Side-chain edits in a minibinder against an actinomycete carrier domain-containing protein

The starting design was an 88-residue minibinder that laid two helices against its target, a carrier domain-containing protein from Actinomycetes.

Target sequence: MTTIDTDEIQARVTSFIVDHLLGSESAGELDADSPLLEWGVLNSMNTARLLTFIREELHVSVPPTAITGRHFRSINTITSLVRSLLPTEVASA

Starting binder sequence: SNMTPEEIAAEIAAIEAIIAREAAKMRRVIDRLEAVNKPMEAIGDGNLSPEEYQRDINRLDRYFFRIFKKNARLEPLFDRLEELRALQ

Predicted complex (target, then binder):
Amino acid sequence: MTTIDTDEIQARVTSFIVDHLLGSESAGELDADSPLLEWGVLNSMNTARLLTFIREELHVSVPPTAITGRHFRSINTITSLVRSLLPTEVASA
Amino acid sequence: SNMTPEEIAAEIAAIEAIIAREAAKMRRVIDRLEAVNKPMEAIGDGNLSPEEYQRDINRLDRYFFRIFKKNARLEPLFDRLEELRALQ
């Protein structure tokens, strides 16, 4: 069971979004509360890419019922979702 | 005051069963969304005809819409679970 902290989750999610879902010109405007769904960054294709990244690189399978506007609004809410899905009482610092 | 602990637990269990059933249905939709997206990402535009590309994008959009629509319908159930769990 891997202990992964919130800062590492946020950094990896941020890097994925910046490197694979944004054009280079948009990266400077992004922060952790940027509303990704409202900006169109998370459309159908990019959400599928993000779900695959979370499963393969972060080893978290997002339940279908968690794929909501609330959970996928921003980097912060995505990070919180991934954190909550870790399968243990592993302490989060 | 108006629900016993047993009634609260029973309602929680009933709502959880509904959510689990719907989640299983949506798992298949998510699998299809990923199955369409991986080949598109690997192949690139030049290996699909315009018709094939548009068909695949339309499928992704339909799967995406179905997931969000279904979850919007489940939101009241998640709200109710939060209420019930706070009573325990």
């Amino acid at each position: 069971m891997t202990t992964i902290d919130t800062d590492e989750i946020q950094a990896r999610v941020t890097s994925f979004i910046v490197d694979h879902l944004l054009g280079s010109e948009s990266a400077g405007e992004l922060d952790a509360d940027s509303p990704l769904l409202e900006w169109g960054v998370l459309n159908s294709m990019n959400t599928a890419r993000l779900l695959t990244f979370i499963r393969e690189e972060l080893h978290v399978s997002v339940p279908p019922t968690a794929i909501t506007g609330r959970h996928f609004r921003s980097i912060n809410t995505i990070t919180s979702l991934v954190r909550s899905l870790l399968p243990t009482e592993v302490a989060s610092a | 005051s108006n629900m016993t602990p047993e009634e609260i637990a029973a309602e929680i269990a009933a709502i959880e069963a509904i959510i689990a059933r719907e989640a299983a249905k949506m798992r298949r939709v998510i699998d299809r969304l990923e199955a369409v997206n991986k080949p598109m990402e690997a192949i690139g535009d030049g290996n699909l005809s315009p018709e094939e590309y548009q068909r695949d994008i339309n499928r992704l959009d339909r799967y995406f819409f179905r997931i969000f629509k279904k979850n919007a319908r489940l939101e009241p159930l998640f709200d109710r679970l939060e209420e019930l769990r706070a009573l325990q």

All structures and outcomes described here came from computational prediction and assessment of the interface, not from measurement.

On binder helix 1, M26, R27 and I30 gathered around target P64, while E34, K38 and E41 formed salt bridges with target R55, E56 and R49, respectively. On helix 2, I57 and L60 rested against target M45, and F64 against target S44 and T47. Binder D61 hydrogen-bonded to target S44, and binder N71 to the backbone of target P64 and I67.

Each variant was made from the template, meaning the best design so far, and compared with it. Edits always refer to the binder.

1. Binding was evaluated for I30A+L60Y, which greatly hurt predicted binding. Binder I30 had packed against target P64 and I67, and binder L60 against target M45, but the variant could not be placed reliably. Alanine may have left a gap, or tyrosine may have crowded the interface; the pair did not separate these possibilities.

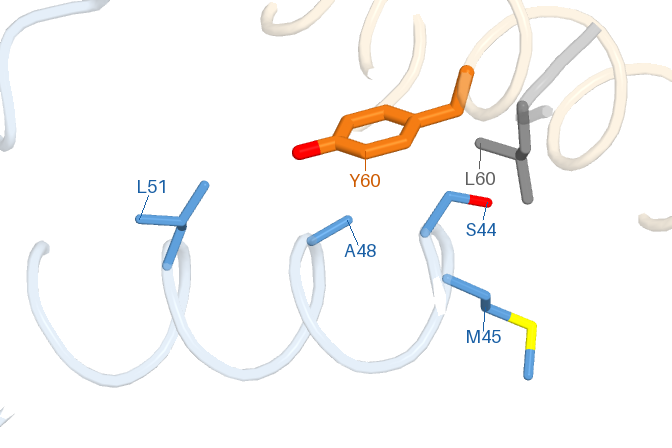
L60Y near target S44, M45, A48 and L51, with the old side chain gray, the new one orange and target residues blue. Each close-up shows one of several predicted models, with close polar atoms joined by dashes; the discussion ignores those that don't recur across predictions.

2. Computed binding for I19W+N37W was essentially unaltered. Binder position 19 only grazed target T65 with either side chain. Binder W37 kept the contact with target A48 and added R49, while binder F64 reached target L51. The added contacts brought no clear benefit, and neither edit was kept.

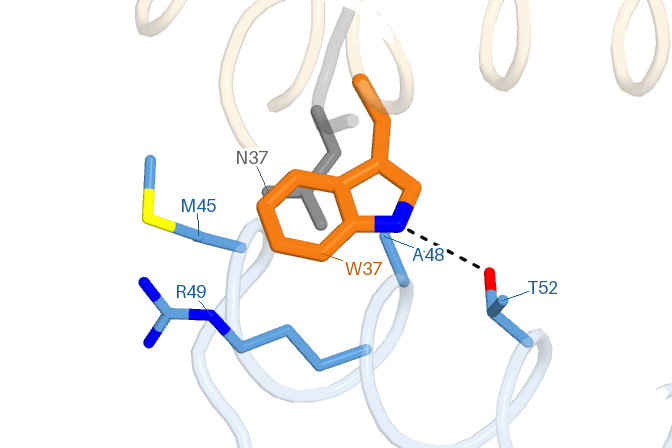
N37W beside target M45, A48, R49 and T52.

3. D61E, compared with the template, was predicted to reduce affinity sharply. Binder D61 had hydrogen-bonded to target S44, and with glutamate no dependable binding mode emerged. Since the charge was unchanged, the extra methylene probably put the carboxylate out of position for that bond.

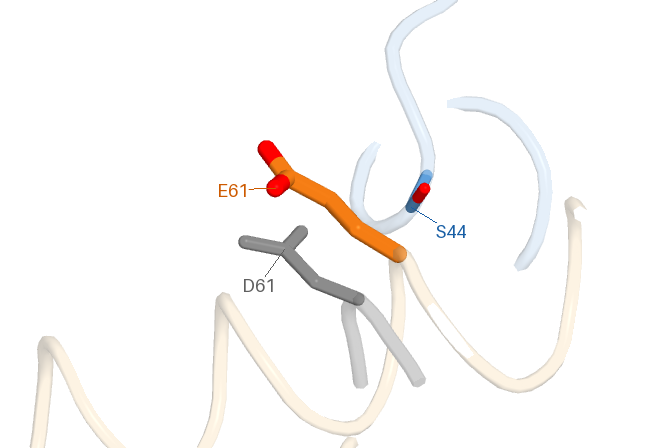
D61E beside target S44.

4. With E34Y introduced, the modelled affinity rose greatly. Binder position 34 exchanged its salt bridge to target R55 for packing against target L51, T52 and R55. Binder L60 also gained target S44 and A48, and binder F64 gained target L51. The ring apparently suited the nonpolar parts of this target helix better than a charge did. This variant became the template.

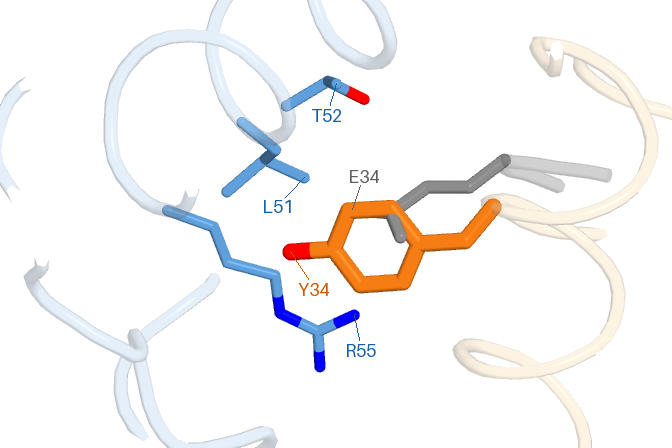
E34Y with target L51, T52 and R55.

5. Evaluation of M40D+N71Y showed that it badly hurt predicted binding. Binder M40 had only brushed target T52, whereas binder N71 had bonded to the target backbone and packed against target T65 and T68. The variant had no reliable placement. Losing the asparagine seemed the likelier cause, although the new charge could have contributed.

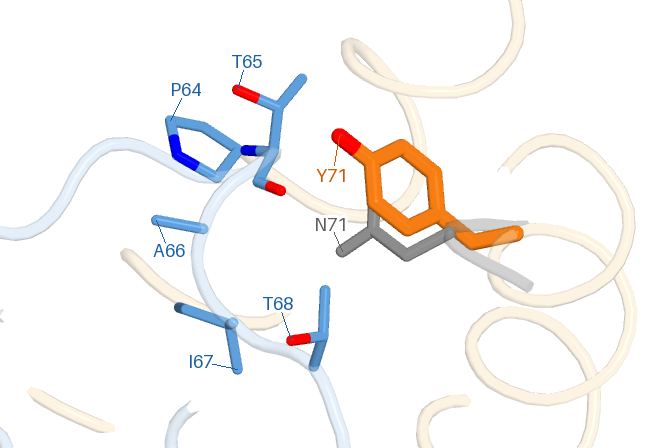
N71Y, laid onto the earlier design's pose, with target residues P64 through T68.

6. For N71I, the computed result was weaker binding. Isoleucine, with no side-chain amide, lost the bonds to the backbone of target P64 and I67 and found no lasting contact. The binder shifted, and its M26, I67 and F68 lost contact with target T65, I67 and T68, respectively. The asparagine therefore appeared to hold this region in register.

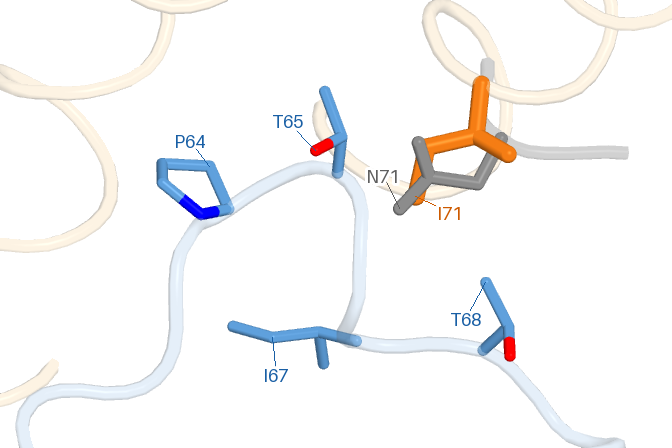
N71I with target P64, T65, I67 and T68.

7. Relative to the template, D56L+F64Y was predicted to reduce affinity. Binder D56 had scarcely met target M45, and leucine made no stable contact. Binder F64 had nestled among target S44, T47, A48, L51 and I67; tyrosine gave up the last three, touched target N43 and hydrogen-bonded to the backbone of target L42. Binder Y34 also lost target T52. A new salt bridge from binder D79 to target R70 apparently could not offset the lost packing.

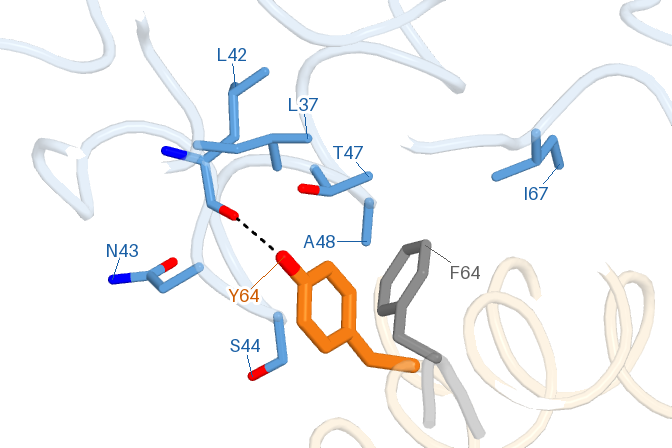
F64Y among target L42, N43, S44, T47, A48 and I67.

8. With F64H introduced, predicted affinity fell steeply. Histidine hydrogen-bonded to target T47 and the backbone of target L42, but no longer reached target A48, L51 or I67. Binder M26 also lost target T65, and binder L60 lost target A48. This single edit suggested that hydrophobic packing mattered more here than added hydrogen bonds, which must repay the cost of stripping water from polar groups.

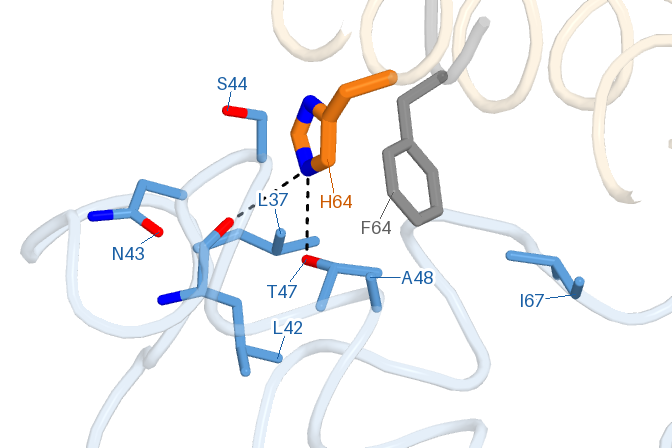
F64H among target L42, N43, S44, T47, A48 and I67.

9. Binding was evaluated for M40H+F64H, which severely hurt the modelled interaction. Binder H40 picked up target M45, but binder H64 again traded hydrophobic contacts for hydrogen bonds. The added contact did not rescue an edit that was already costly alone.

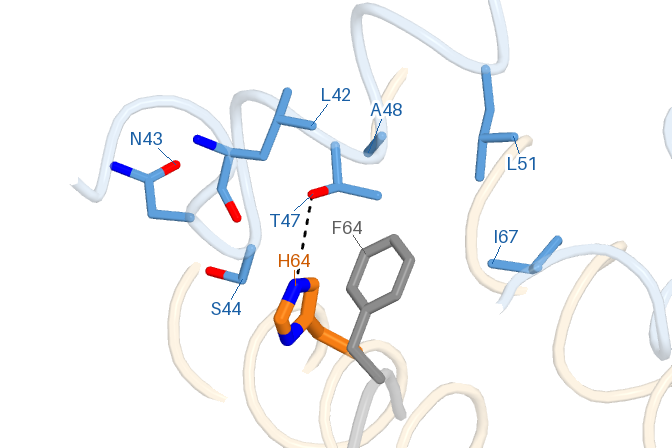
F64H in the paired variant, with target L42, S44, T47, A48, L51 and I67.

10. Computed binding for N71D was far weaker, and no trustworthy complex emerged. Aspartate resembles asparagine in shape but lacks its side-chain hydrogen-bond donor. Near the backbone of target P64 and I67, it probably set a negative charge against carbonyl oxygens that needed a donor.

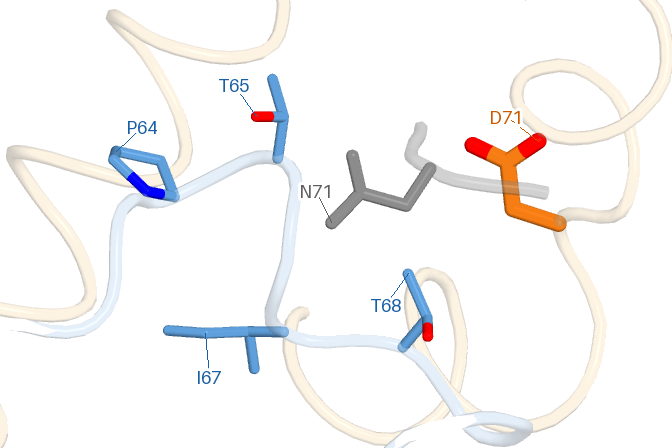
N71D, laid onto the earlier design's pose, with target P64, T65, I67 and T68.

11. M26Y+I57L was predicted to leave affinity far below the template's. Binder M26 had lain against target P64 and T65, and binder I57 against target M45. The variant's placement was uncertain, so its contacts could not explain the loss. A rigid ring may have fitted poorly where flexible methionine had sat, but neither edit was tested alone.

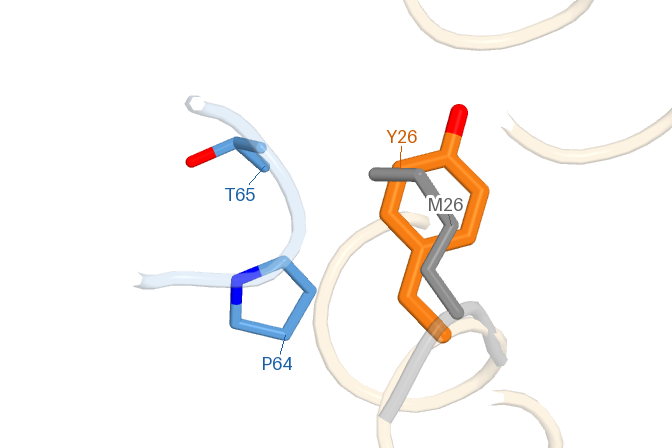
M26Y beside target P64 and T65.

12. With G44V+L60W introduced, expected affinity dropped sharply. Binder G44 had sat in a loop without a stable target contact, while binder L60 had fitted against target S44, M45 and A48. No convincing bound arrangement remained. Valine may have strained the loop, or tryptophan may have been too bulky, as was suspected of tyrosine at position 60.

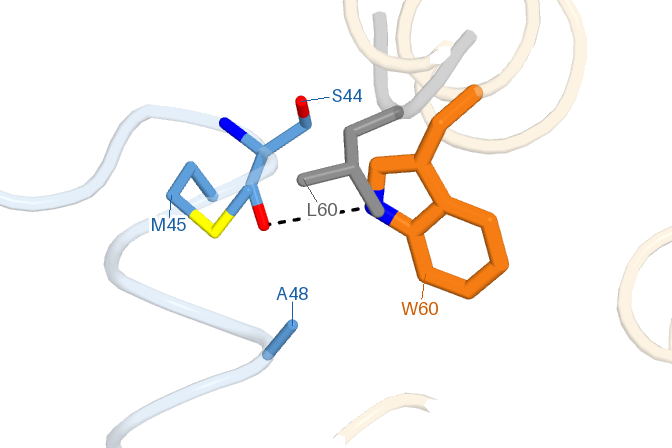
L60W near target S44, M45 and A48.

13. Binding was evaluated for I30L, which helped predicted binding. Both side chains packed from helix 1 onto target P64 and I67, so the contacts alone did not explain the gain. Leucine branches farther from the backbone and may have fitted more snugly or favored the helix. This variant became the template, carrying I30L+E34Y.

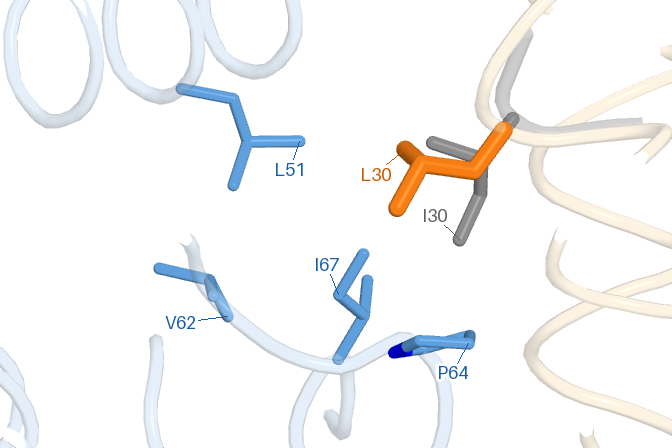
I30L with target L51, V62, P64 and I67.

14. For M40Y+I57K, computed binding was about the same. Binder M40 had packed on target M45 in this template, whereas tyrosine merely skimmed target E57. Binder K57 kept the contact with target M45, presumably through the hydrocarbon part of its side chain. Both positions appeared tolerant, and the template stood.

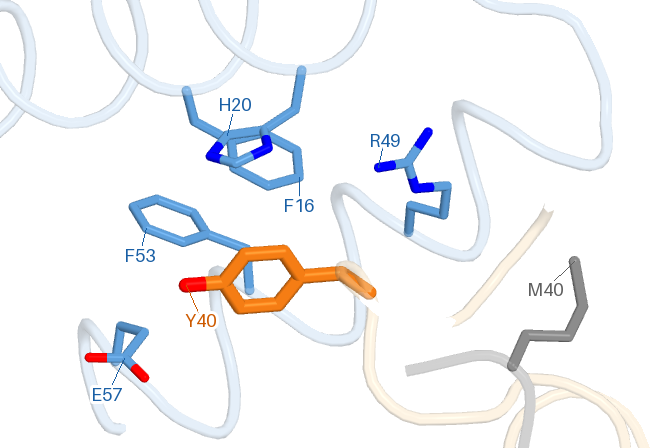
M40Y, with the old binder laid onto the new pose, near target F16, H20, R49, F53 and E57.

15. Y34Q, compared with the template, was predicted to reduce affinity. Glutamine hydrogen-bonded to target R55 but gave up the ring's packing on target L51, T52 and R55. As with the original glutamate, a polar link to the arginine seemed worth less than covering the patch.

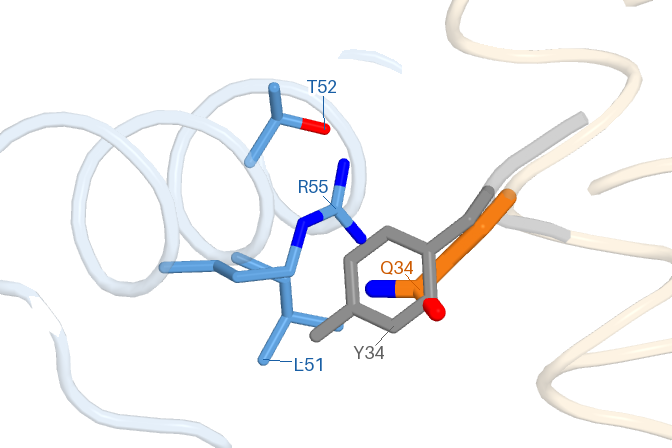
Y34Q with target L51, T52 and R55.

16. With N37I+D45I introduced, modelled affinity rose. Binder I37 still packed on target A48 and R49, though the hydrogen bond to target T52 was gone. In the binder's loop, I45 reached target M45, where aspartate had made no lasting contact. Greater hydrophobic coverage was a plausible reason, but neither edit could be credited alone. Both entered the template.

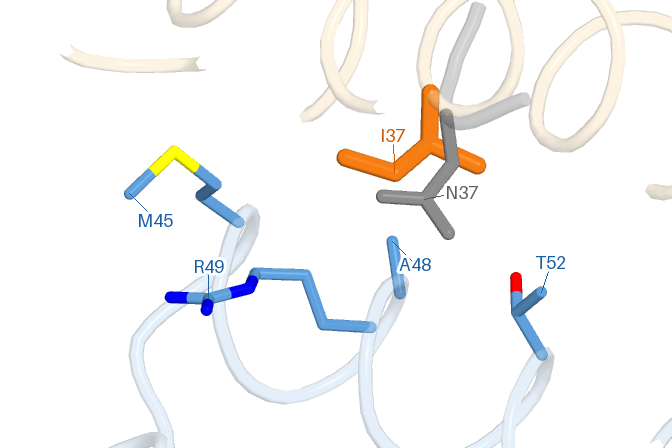
N37I beside target M45, A48, R49 and T52.

17. Binding was evaluated for R27Q+I57S, which neither clearly helped nor hurt in the prediction. Binder Q27 rested on target P64 as arginine had. The small S57 nearly lost touch with target M45, while binder I45 gained target R49. Other binder residues around that methionine may have made position 57 dispensable. Neither edit was kept.

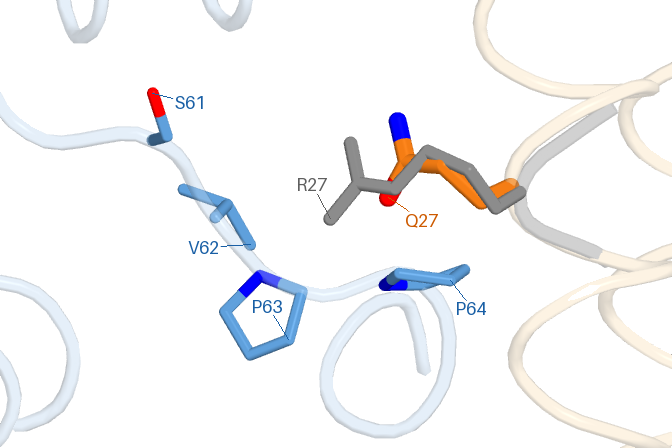
R27Q beside target S61, V62, P63 and P64.

The best design overall was variant 16, which carried I30L+E34Y+N37I+D45I. It was predicted to bind far better than the start, with a confidently modelled interface.

Final binder sequence: SNMTPEEIAAEIAAIEAIIAREAAKMRRVLDRLYAVIKPMEAIGIGNLSPEEYQRDINRLDRYFFRIFKKNARLEPLFDRLEELRALQ

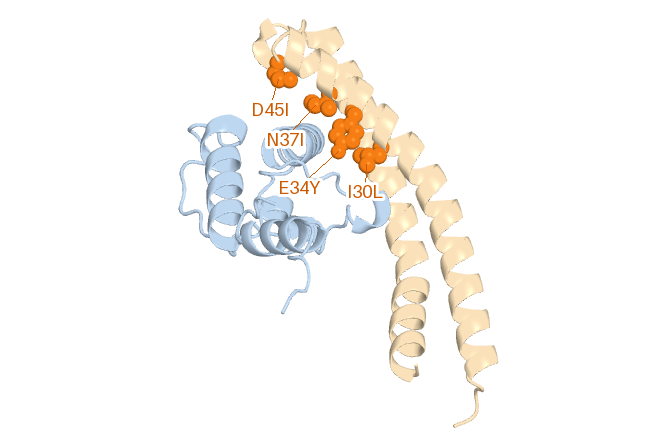
The final complex, with the target pale blue, the binder pale orange and the side chains changed by I30L+E34Y+N37I+D45I as orange spheres.

For this target, the predictions favored a hydrophobic face located by precise polar contacts. The binder did best with the short carboxylate of D61 at target S44 and the amide of N71 at the backbone of target P64 and I67. The preferred packing came from phenylalanine at binder position 64 against target A48, L51 and I67, tyrosine at 34 across target L51 and R55, and leucine at 30 on target P64 and I67. Isoleucines at binder positions 37 and 45 were favored as a pair near target M45, A48 and R49, while binder positions 19, 27, 40 and 57 tolerated some substitutions.

The predictions argued against lengthening binder D61, removing the amide of N71, or trading packing at positions 34 and 64 for polar bonds. Large aromatic residues in place of binder M26 or L60 also looked risky, although they were tried only alongside other edits.